# Designing a minibinder against a flavodoxin-like domain-containing protein

The target is a flavodoxin-like domain-containing protein with this sequence: MGKIIVIYHSQQYGNTRMLAEALAEGAREAGAEVNLINTNERRVTLEEFLSADGVAIGTPDYFSYVAGTVKTFFDDIYQWDQSGKPVKGKPAVLFFSCGGGGKVRQPFESLAQRFFQQVGETVGSERPISNEAKKKCLALGKELVKNLSKRASKK

The starting design is a 76-residue minibinder: SVERIVELLDEELPDAEDTSPELEDEIERIAAELSEAEKQEVLAEFGKLAEKFAAAGDVTDPASYYENFKRFLLGQ

Predicted structure:
Amino acid sequence: MGKIIVIYHSQQYGNTRMLAEALAEGAREAGAEVNLINTNERRVTLEEFLSADGVAIGTPDYFSYVAGTVKTFFDDIYQWDQSGKPVKGKPAVLFFSCGGGGKVRQPFESLAQRFFQQVGETVGSERPISNEAKKKCLALGKELVKNLSKRASKK
Amino acid sequence: SVERIVELLDEELPDAEDTSPELEDEIERIAAELSEAEKQEVLAEFGKLAEKFAAAGDVTDPASYYENFKRFLLGQ
Repeated sequence: MGKIIVIYHSQQYGNTRMLAEALAEGAREAGAEVNLINTNERRVTLEEFLSADGVAIGTPDYFSYVAGTVKTFFDDIYQWDQSGKPVKGKPAVLFFSCGGGGKVRQPFESLAQRFFQQVGETVGSERPISNEAKKKCLALGKELVKNLSKRASKK
Repeated sequence: SVERIVELLDEELPDAEDTSPELEDEIERIAAELSEAEKQEVLAEFGKLAEKFAAAGDVTDPASYYENFKRFLLGQ
């Protein structure tokens, strides 16, 4: 049974939260234990991060860049790595919400690429969040968990 | 034209979690006509807006919100 941590930034209206919850549902349906963390409410601890087998990361598009608390999450991983903690290389899936265009995608993927092995393709969704977008995020959660099973069987 | 960017930000951002390409394009168009001094004025006014939004509960980390806008406005 894999352990997934879903890290996302979401504000008052919850567009990114809706995507994160759909993704978590998919991961749970595939048999994973899921820990959801809204970085707008608190930071991810080293212990929570290390305990996770896979990571899902979500952000809104804030002027074509990631939300500041999501950037802080990446900066924390950098600092942990500099301290010698074994934090790099976890499989990860990426998702974002946007008002259109999704220019956050490239810088977001660039940040994640430094620390993670991306599984599948990044899912981006314009507001209002559609049922189709939720289905894509649900499928992405399942894909992450299936990747964990493949990695475990490759011993 | 400083006033115009500030109006757009005040009107469009409080209810949106994420920005749109239409808002970004309009701000870039107006900003292209601004002097460096006027851009600094826009940044000062946006700082005030970010604090206003934080006081209303719309933004919990106004400094990061400000830094994303600054990078965007200055092309950094």

All structures and binding outcomes here are computed, not measured.

## 1. Thr19Arg + Pro21Gln + Asn68Trp

Imagine the starting design with Thr19Arg + Pro21Gln + Asn68Trp. How does its affinity compare? It is predicted to be far lower, so the start remains the best design so far.

The binder's loop residue Thr19 hydrogen-bonds to the backbone of target Asp61, Phe63 and Gly99. Pro21 in helix 2 rests on target Gly100, and Asn68 in helix 4 bonds to the backbone of target Tyr62 and Val66. Larger side chains may not fit so near the target's main chain, but the variant has no reliable pose to confirm this.

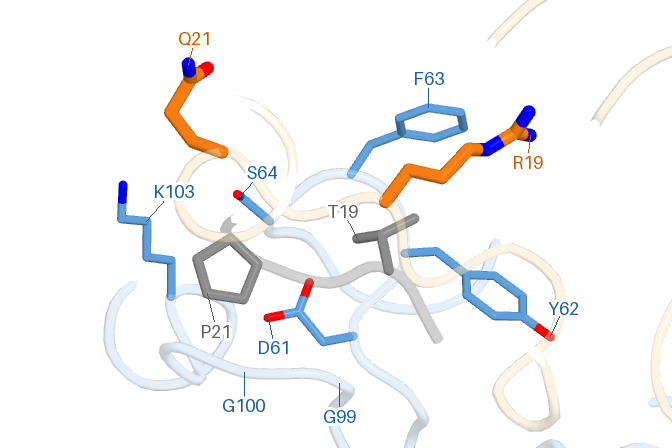
Thr19Arg + Pro21Gln, with old side chains gray, new ones orange, and target residues including Asp61, Phe63 and Gly100 blue. Each close-up shows one of several predicted models, with close polar atoms joined by dashes; some don't hold up in repeat predictions, and the text doesn't count them.

## 2. Leu13Phe + Ser64Trp + Asn68Ile

Does Leu13Phe + Ser64Trp + Asn68Ile do anything to binding? Yes, it weakens predicted binding and is dropped.

Binder Leu13 in helix 1 lies against target Phe63, while binder Ser64 in helix 4 grazes target Gly68. The new contacts are uncertain, but isoleucine cannot make asparagine's side-chain hydrogen bonds, which may contribute.

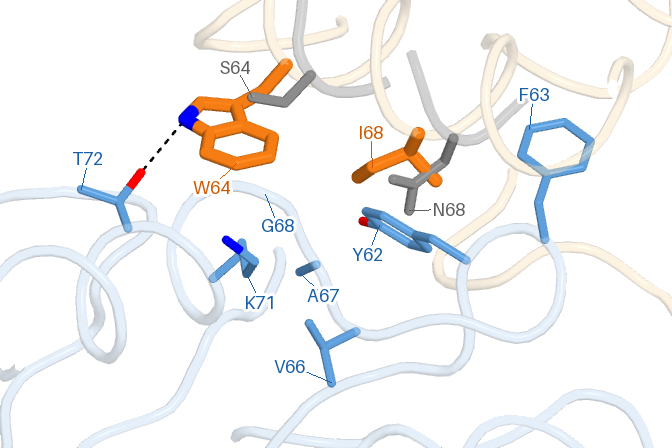
Ser64Trp + Asn68Ile near target Tyr62, Val66 and Gly68.

## 3. Leu9Lys + Leu13Phe + Glu17Tyr

Is it fair to say that Leu9Lys + Leu13Phe + Glu17Tyr outperforms the start? No, it is predicted to underperform and is discarded.

In the binder's loop, Glu17 hydrogen-bonds to target Ser10, Thr16 and the Asn15 backbone. Tyrosine may suit this polar site poorly, and Lys9 adds charge to helix 1 near target Phe63. Without a dependable pose, both explanations are tentative.

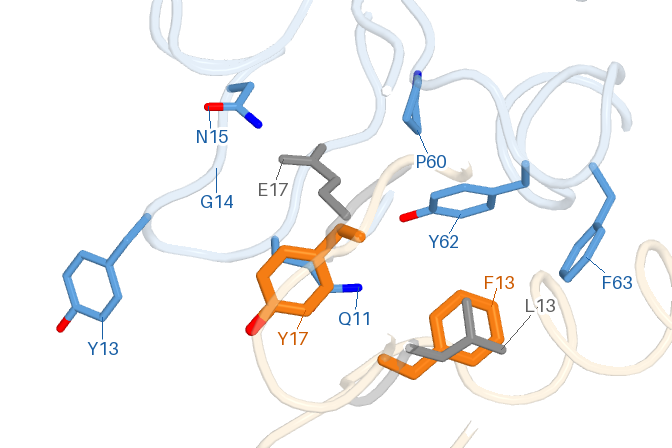
Leu13Phe + Glu17Tyr near target Gln11, Asn15 and Phe63.

## 4. Glu24Phe + Ser64Asn + Phe72Tyr

What is the call on Glu24Phe + Ser64Asn + Phe72Tyr: keep, cut or indifferent? Cut, because predicted binding worsens greatly.

Binder Glu24 in helix 2 hydrogen-bonds to target Ser64, which a phenylalanine side chain cannot do. Binder Phe72 in helix 4 meets target Phe63, where an added hydroxyl could be awkward. The variant cannot be placed with confidence.

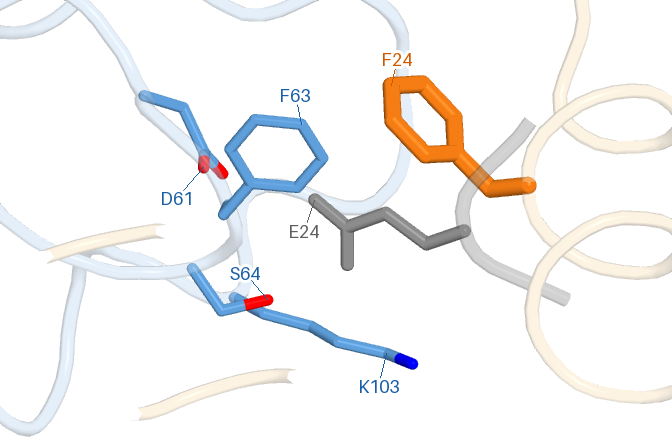
Glu24Phe, laid onto the earlier pose, near target Asp61, Phe63 and Ser64.

## 5. Pro14Leu + Glu17Gln + Asp61Leu

How does Pro14Leu + Glu17Gln + Asp61Leu alter recognition of the target? Predicted recognition is about unchanged, and the start stays.

Binder Gln17 touches target Gln11 but loses glutamate's hydrogen bonds, and binder Asp18 loses its salt bridge to target Arg127. The new leucines, in helix 1 and a loop, make little or no contact. Fresh packing of binder Pro62 on target His9 and binder Tyr65 on target Phe63 may compensate.

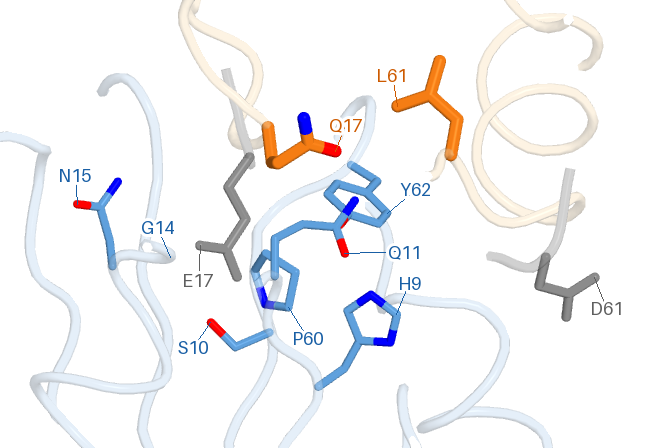
Glu17Gln + Asp61Leu near target His9, Ser10 and Gln11.

## 6. Ala16Ile + Asp18Ala + Ser64Ala

Suppose the binder differs only by Ala16Ile + Asp18Ala + Ser64Ala. Where does its affinity land? The predicted affinity is comparable, so the start is retained.

In the binder's loop, Ala18 gives up hydrogen bonds to target Ser97 and Gly99 and the salt bridge to Arg127, but still touches Cys98. Binder Ile16 gains a backbone hydrogen bond to target Gln11, possibly offsetting this, while Ala64 remains marginal.

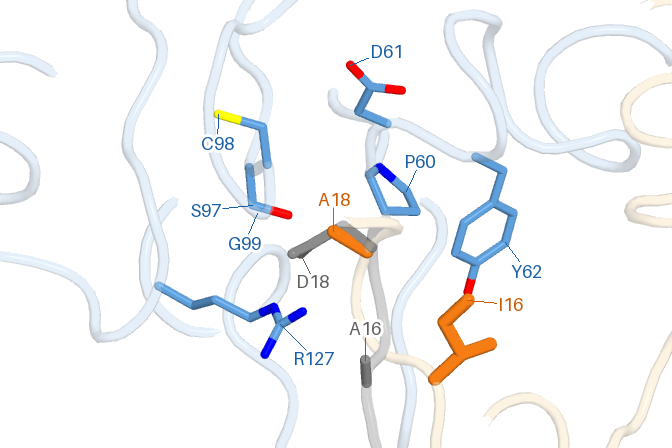
Ala16Ile + Asp18Ala near target Ser97, Cys98 and Arg127.

## 7. Asp18His + Asp25Thr + Phe46Ile

Does Asp18His + Asp25Thr + Phe46Ile affect binding at all? Yes, predicted binding weakens, and the variant is set aside.

Binder Asp25 in helix 2 and Phe46 in helix 3 only brush the target, whereas Asp18 nestles against target Asp61, Ser97 and Cys98. A histidine ring may be too bulky there, though no trustworthy pose emerges.

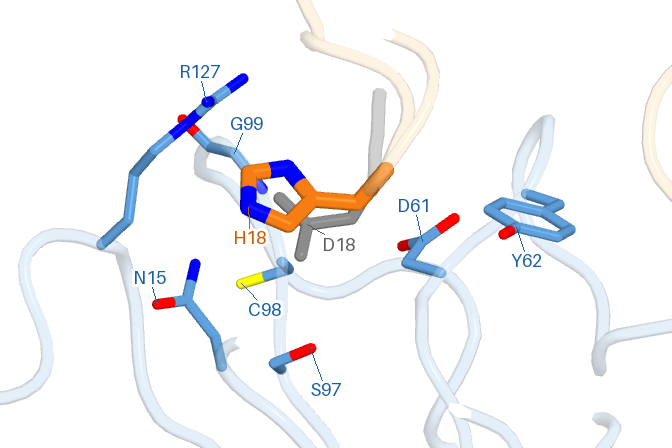
Asp18His near target Ser97, Cys98 and Gly99.

## 8. Pro21Asp + Glu24Asp + Phe72Met

Does Pro21Asp + Glu24Asp + Phe72Met outperform the start? It does in the prediction, and becomes the best design so far.

Where proline simply touches target Gly100, binder Asp21 hydrogen-bonds to the backbone of target Gly100, Gly102 and Lys103. Glycine-rich loops often expose backbone NH groups that suit a carboxylate. Binder Asp24 adds a bond to the backbone of target Ser64, and Met72 maintains contact with target Phe63. Binder Asp25 also gains a salt bridge to target Lys103, and Ile27 now meets target Phe63. These gains seem to outweigh having Asp21 and Asp24 near the negative target Asp61, though no mutation can be credited alone.

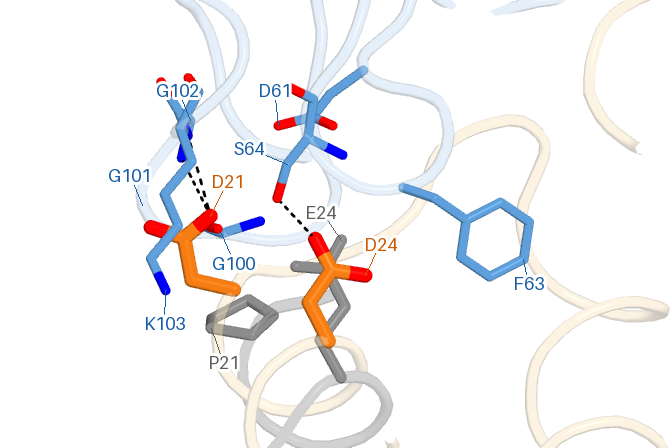
Pro21Asp + Glu24Asp near target Ser64, Gly100, Gly102 and Lys103.

## 9. Ile27Phe + Thr60Ser + Tyr65Ile

Is Ile27Phe + Thr60Ser + Tyr65Ile one to keep, cut or shrug at? Cut, as modelled binding worsens.

Binder Phe27 in helix 2 and Ile65 in helix 4 retain their aromatic partners. Loop residue Ser60 trades threonine's hydrogen bond to target Asn40 for contact with target Gln11. Binder Asp18 also loses its salt bridge, so the cost may lie in rearranged polar contacts.

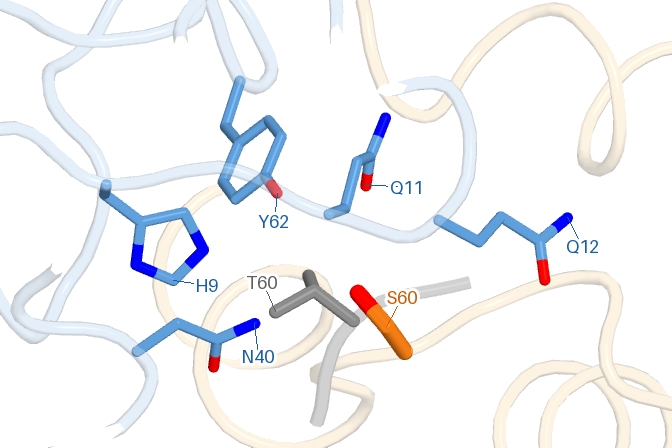
Thr60Ser near target Gln11, Asn40 and Tyr62.

## 10. Asp18Leu + Phe46Leu + Ser64Lys

What does Asp18Leu + Phe46Leu + Ser64Lys do to recognition? Predicted recognition becomes much worse, so variant 8 stays.

Leucine cannot reproduce binder Asp18's side-chain bonds to target Asn15, Ser97 and Gly99. The other mutations alter residues that lie against target Phe63 and Tyr62. With the pose unresolved, any of them could contribute.

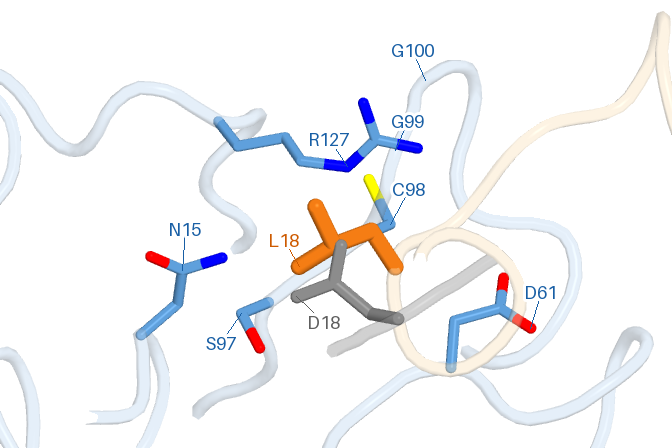
Asp18Leu, laid onto the earlier pose, near target Asn15, Ser97 and Arg127.

## 11. Leu13Lys + Asp24Glu + Ser64Tyr

Picture the best design so far with Leu13Lys + Asp24Glu + Ser64Tyr. How does affinity compare? It is computed to be far lower, and the variant is dropped.

No convincing pose is found. Since the starting binder accommodates Glu24, its extra length seems an incomplete explanation. Lysine near target Phe63, or a bulky tyrosine beside target Tyr62 and Gly68, may also hurt.

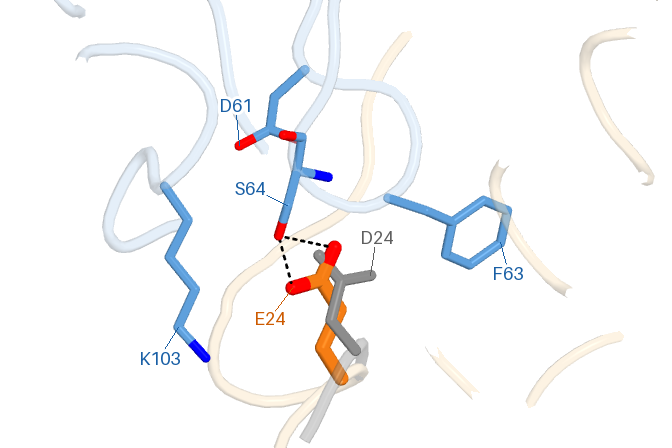
Asp24Glu near target Asp61, Phe63 and Ser64.

## 12. Asp21His + Asp25Ala + Phe69Pro

Does Asp21His + Asp25Ala + Phe69Pro make any difference? Yes, it sharply weakens predicted binding and is rejected.

The binder loses the carboxylates facing the target's glycine-rich loop and Lys103. Proline also replaces a ring that contacts target Phe63, and may distort helix 4. These are inferences from the old contacts, as the new pose is uncertain.

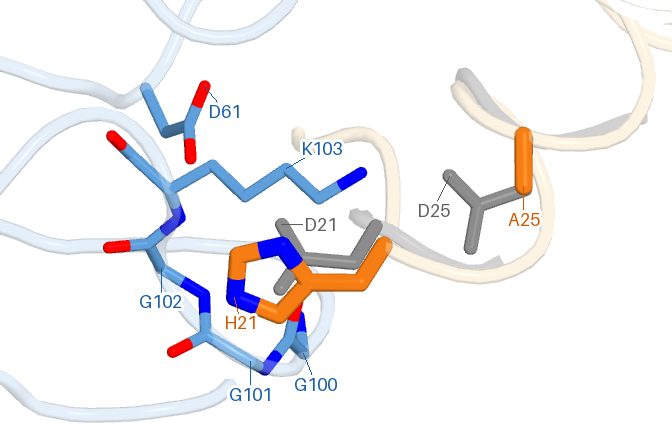
Asp21His + Asp25Ala, laid onto the earlier pose, near target Gly100, Gly102 and Lys103.

## 13. Glu17Lys + Asp18Lys + Val59Leu

Can Glu17Lys + Asp18Lys + Val59Leu be said to beat variant 8? No, it is predicted to fall far short and is discarded.

Both loop lysines merely graze the target, losing the acids' hydrogen bonds, and binder Thr19 loses its backbone pairing with target Asp61. Long, positive side chains probably fit badly near target Arg127. Binder position 59 stays peripheral.

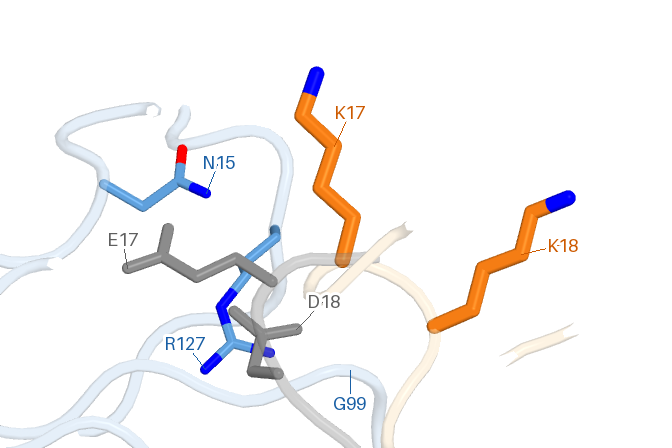
Glu17Lys + Asp18Lys, with the old binder laid onto the new pose, near target Asn15, Gly99 and Arg127.

## 14. Asp18Glu + Thr60Ser + Asn68Trp

Keep, cut or indifferent for Asp18Glu + Thr60Ser + Asn68Trp? Cut, since expected binding is far worse.

Binder Glu18 preserves the charge but adds length, and Trp68 removes the amide that bonds to the target backbone. Crowding is plausible, as is losing the bond to target Asn40, but there is no firm pose to inspect.

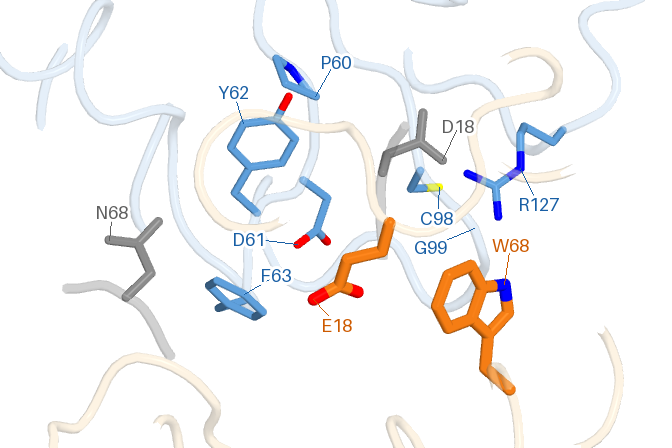
Asp18Glu + Asn68Trp near target Tyr62, Phe63, Cys98 and Arg127.

## 15. Glu12Arg + Asp18Ala + Thr60Asn

How does recognition respond to Glu12Arg + Asp18Ala + Thr60Asn? It is predicted to deteriorate greatly, leaving variant 8 in place.

The pose shifts: binder Ala18 has no stable contact, and Thr19 loses its bonds to target Asp61 and Phe63. Arg12 in helix 1 only skims the target, while Asn60 touches target Asn40 without a hydrogen bond. Ala18 is tolerated in variant 6, so its effect appears to depend on the other residues present.

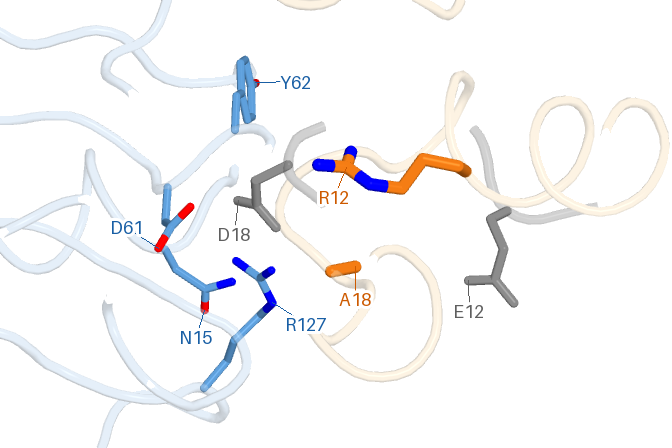
Glu12Arg + Asp18Ala, with the old binder laid onto the new pose, near target Asp61, Tyr62 and Arg127.

## 16. Thr19Tyr + Asp21Ile + Thr60Gln

Imagine changing only Thr19Tyr + Asp21Ile + Thr60Gln. What happens to affinity? Predicted affinity is much lower, and the variant is dropped.

All three original binder residues hydrogen-bond to the target. Tyrosine may be too large between target Asp61 and Gly99, and isoleucine's side chain offers the glycine-rich loop no acceptor. The new arrangement cannot be modelled reliably.

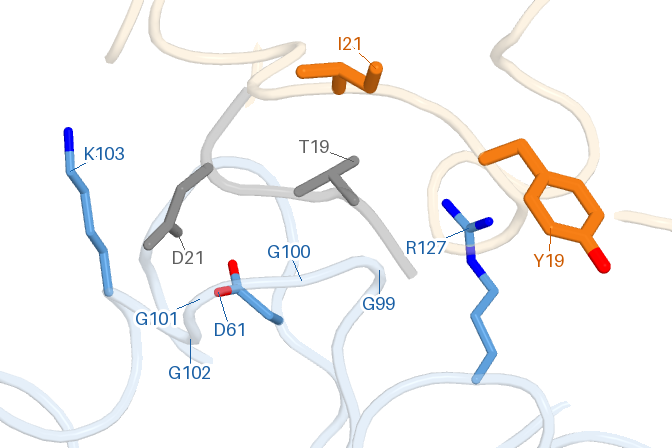
Thr19Tyr + Asp21Ile, laid onto the earlier pose, near target Asp61, Gly99 and Gly100.

## 17. Asp18Thr + Val59Ile + Phe69Leu

Does Asp18Thr + Val59Ile + Phe69Leu change binding? Yes, it strengthens predicted binding and becomes the best design so far.

Binder Thr18 still fits against target Pro60, Ser97 and Cys98 and bonds to the Gly99 backbone, while a hydrogen bond to Arg127 replaces the salt bridge. Compact size may therefore matter more than charge. Binder Leu69 keeps contact with target Phe63, Ile59 stays peripheral, and binder Asp61 and Asn68 gain packing on target His9 and Tyr62, respectively. Which mutation drives the gain is unclear.

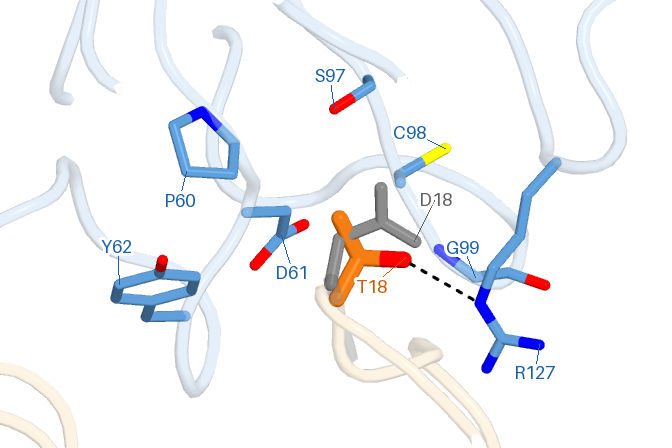
Asp18Thr near target Pro60, Ser97, Cys98 and Arg127.

## 18. Glu12Tyr + Ala16Gly + Tyr65Gln

Is it true that Glu12Tyr + Ala16Gly + Tyr65Gln outperforms variant 17? Yes, it is predicted to bind better, and all three mutations carry forward.

Binder Tyr12 reaches target Phe63, where glutamate has no lasting contact. Gly16 exchanges packing on target Arg127 for a backbone bond to target Gln11. Binder Gln65 and Asp61 both gain hydrogen bonds to target Tyr62. The added aromatic packing and polar bonds may share the credit.

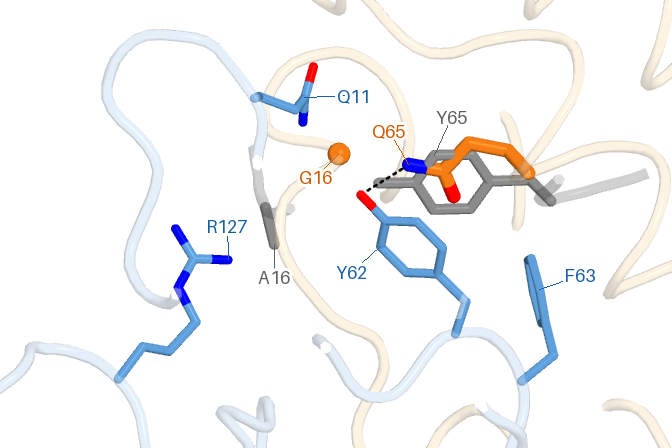
Ala16Gly + Tyr65Gln near target Gln11, Tyr62 and Arg127.

## 19. Thr18Tyr + Ile27Lys + Met72Phe

What is the verdict on Thr18Tyr + Ile27Lys + Met72Phe: keep, cut or indifferent? Cut, because predicted binding falls steeply.

Binder Tyr18 probably overfills the space by target Cys98, and Lys27 replaces a hydrophobic partner of target Phe63 with a charge. Phe72 restores the starting residue, making it a less obvious suspect, but no reliable pose settles the matter.

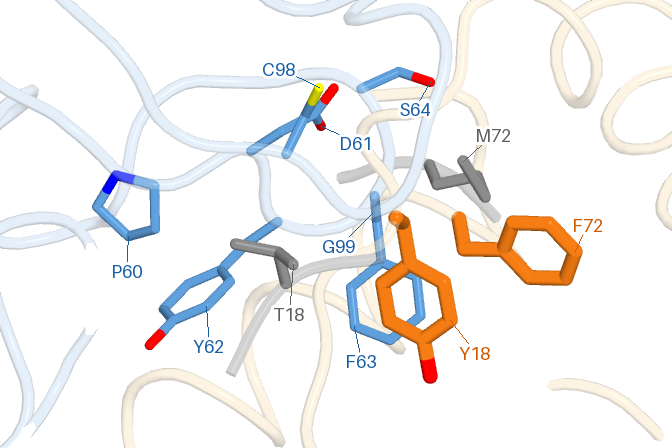
Thr18Tyr + Met72Phe, laid onto the earlier pose, near target Pro60, Phe63 and Cys98.

## What the target wants from a binder

The best design overall is variant 18, predicted to bind far better than the start through a confidently modelled interface. It carries Glu12Tyr + Ala16Gly + Asp18Thr + Pro21Asp + Glu24Asp + Val59Ile + Tyr65Gln + Phe69Leu + Phe72Met.

Its sequence is: SVERIVELLDEYLPDGETTSDELDDEIERIAAELSEAEKQEVLAEFGKLAEKFAAAGDITDPASQYENLKRMLLGQ

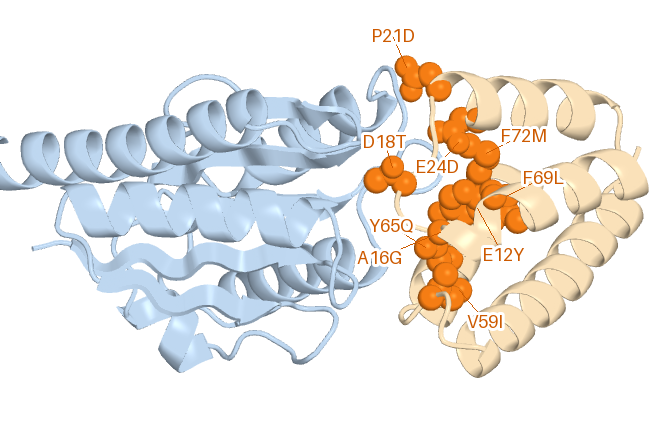
The final complex, with the target pale blue, the binder pale orange and side chains that differ from the start as orange spheres.

The predictions favor compact polar side chains that reach the target's backbone. Binder Thr18 and Thr19 fit between the target segments around Asp61 and Gly99. Binder Asp21 engages the glycine-rich loop, Asp24 bonds to target Ser64, and Asp25 pairs with target Lys103.

They also favor a hydrophobic cradle for target Phe63, supplied by binder Leu9, Tyr12, Ile27, Phe46, Leu69 and Met72. Beside it, hydrogen-bonding residues serve well: binder Asp61, Gln65 and Asn68 hold target Tyr62, and binder Thr60 reaches target Asn40.

Because the mutations come in groups, advice on single positions remains inference. The predictions disfavor long or bulky side chains at binder positions 18, 19 and 64, lysines at 17 and 18 or around target Phe63, and hydrophobic replacements for binder Asp21 or Asn68.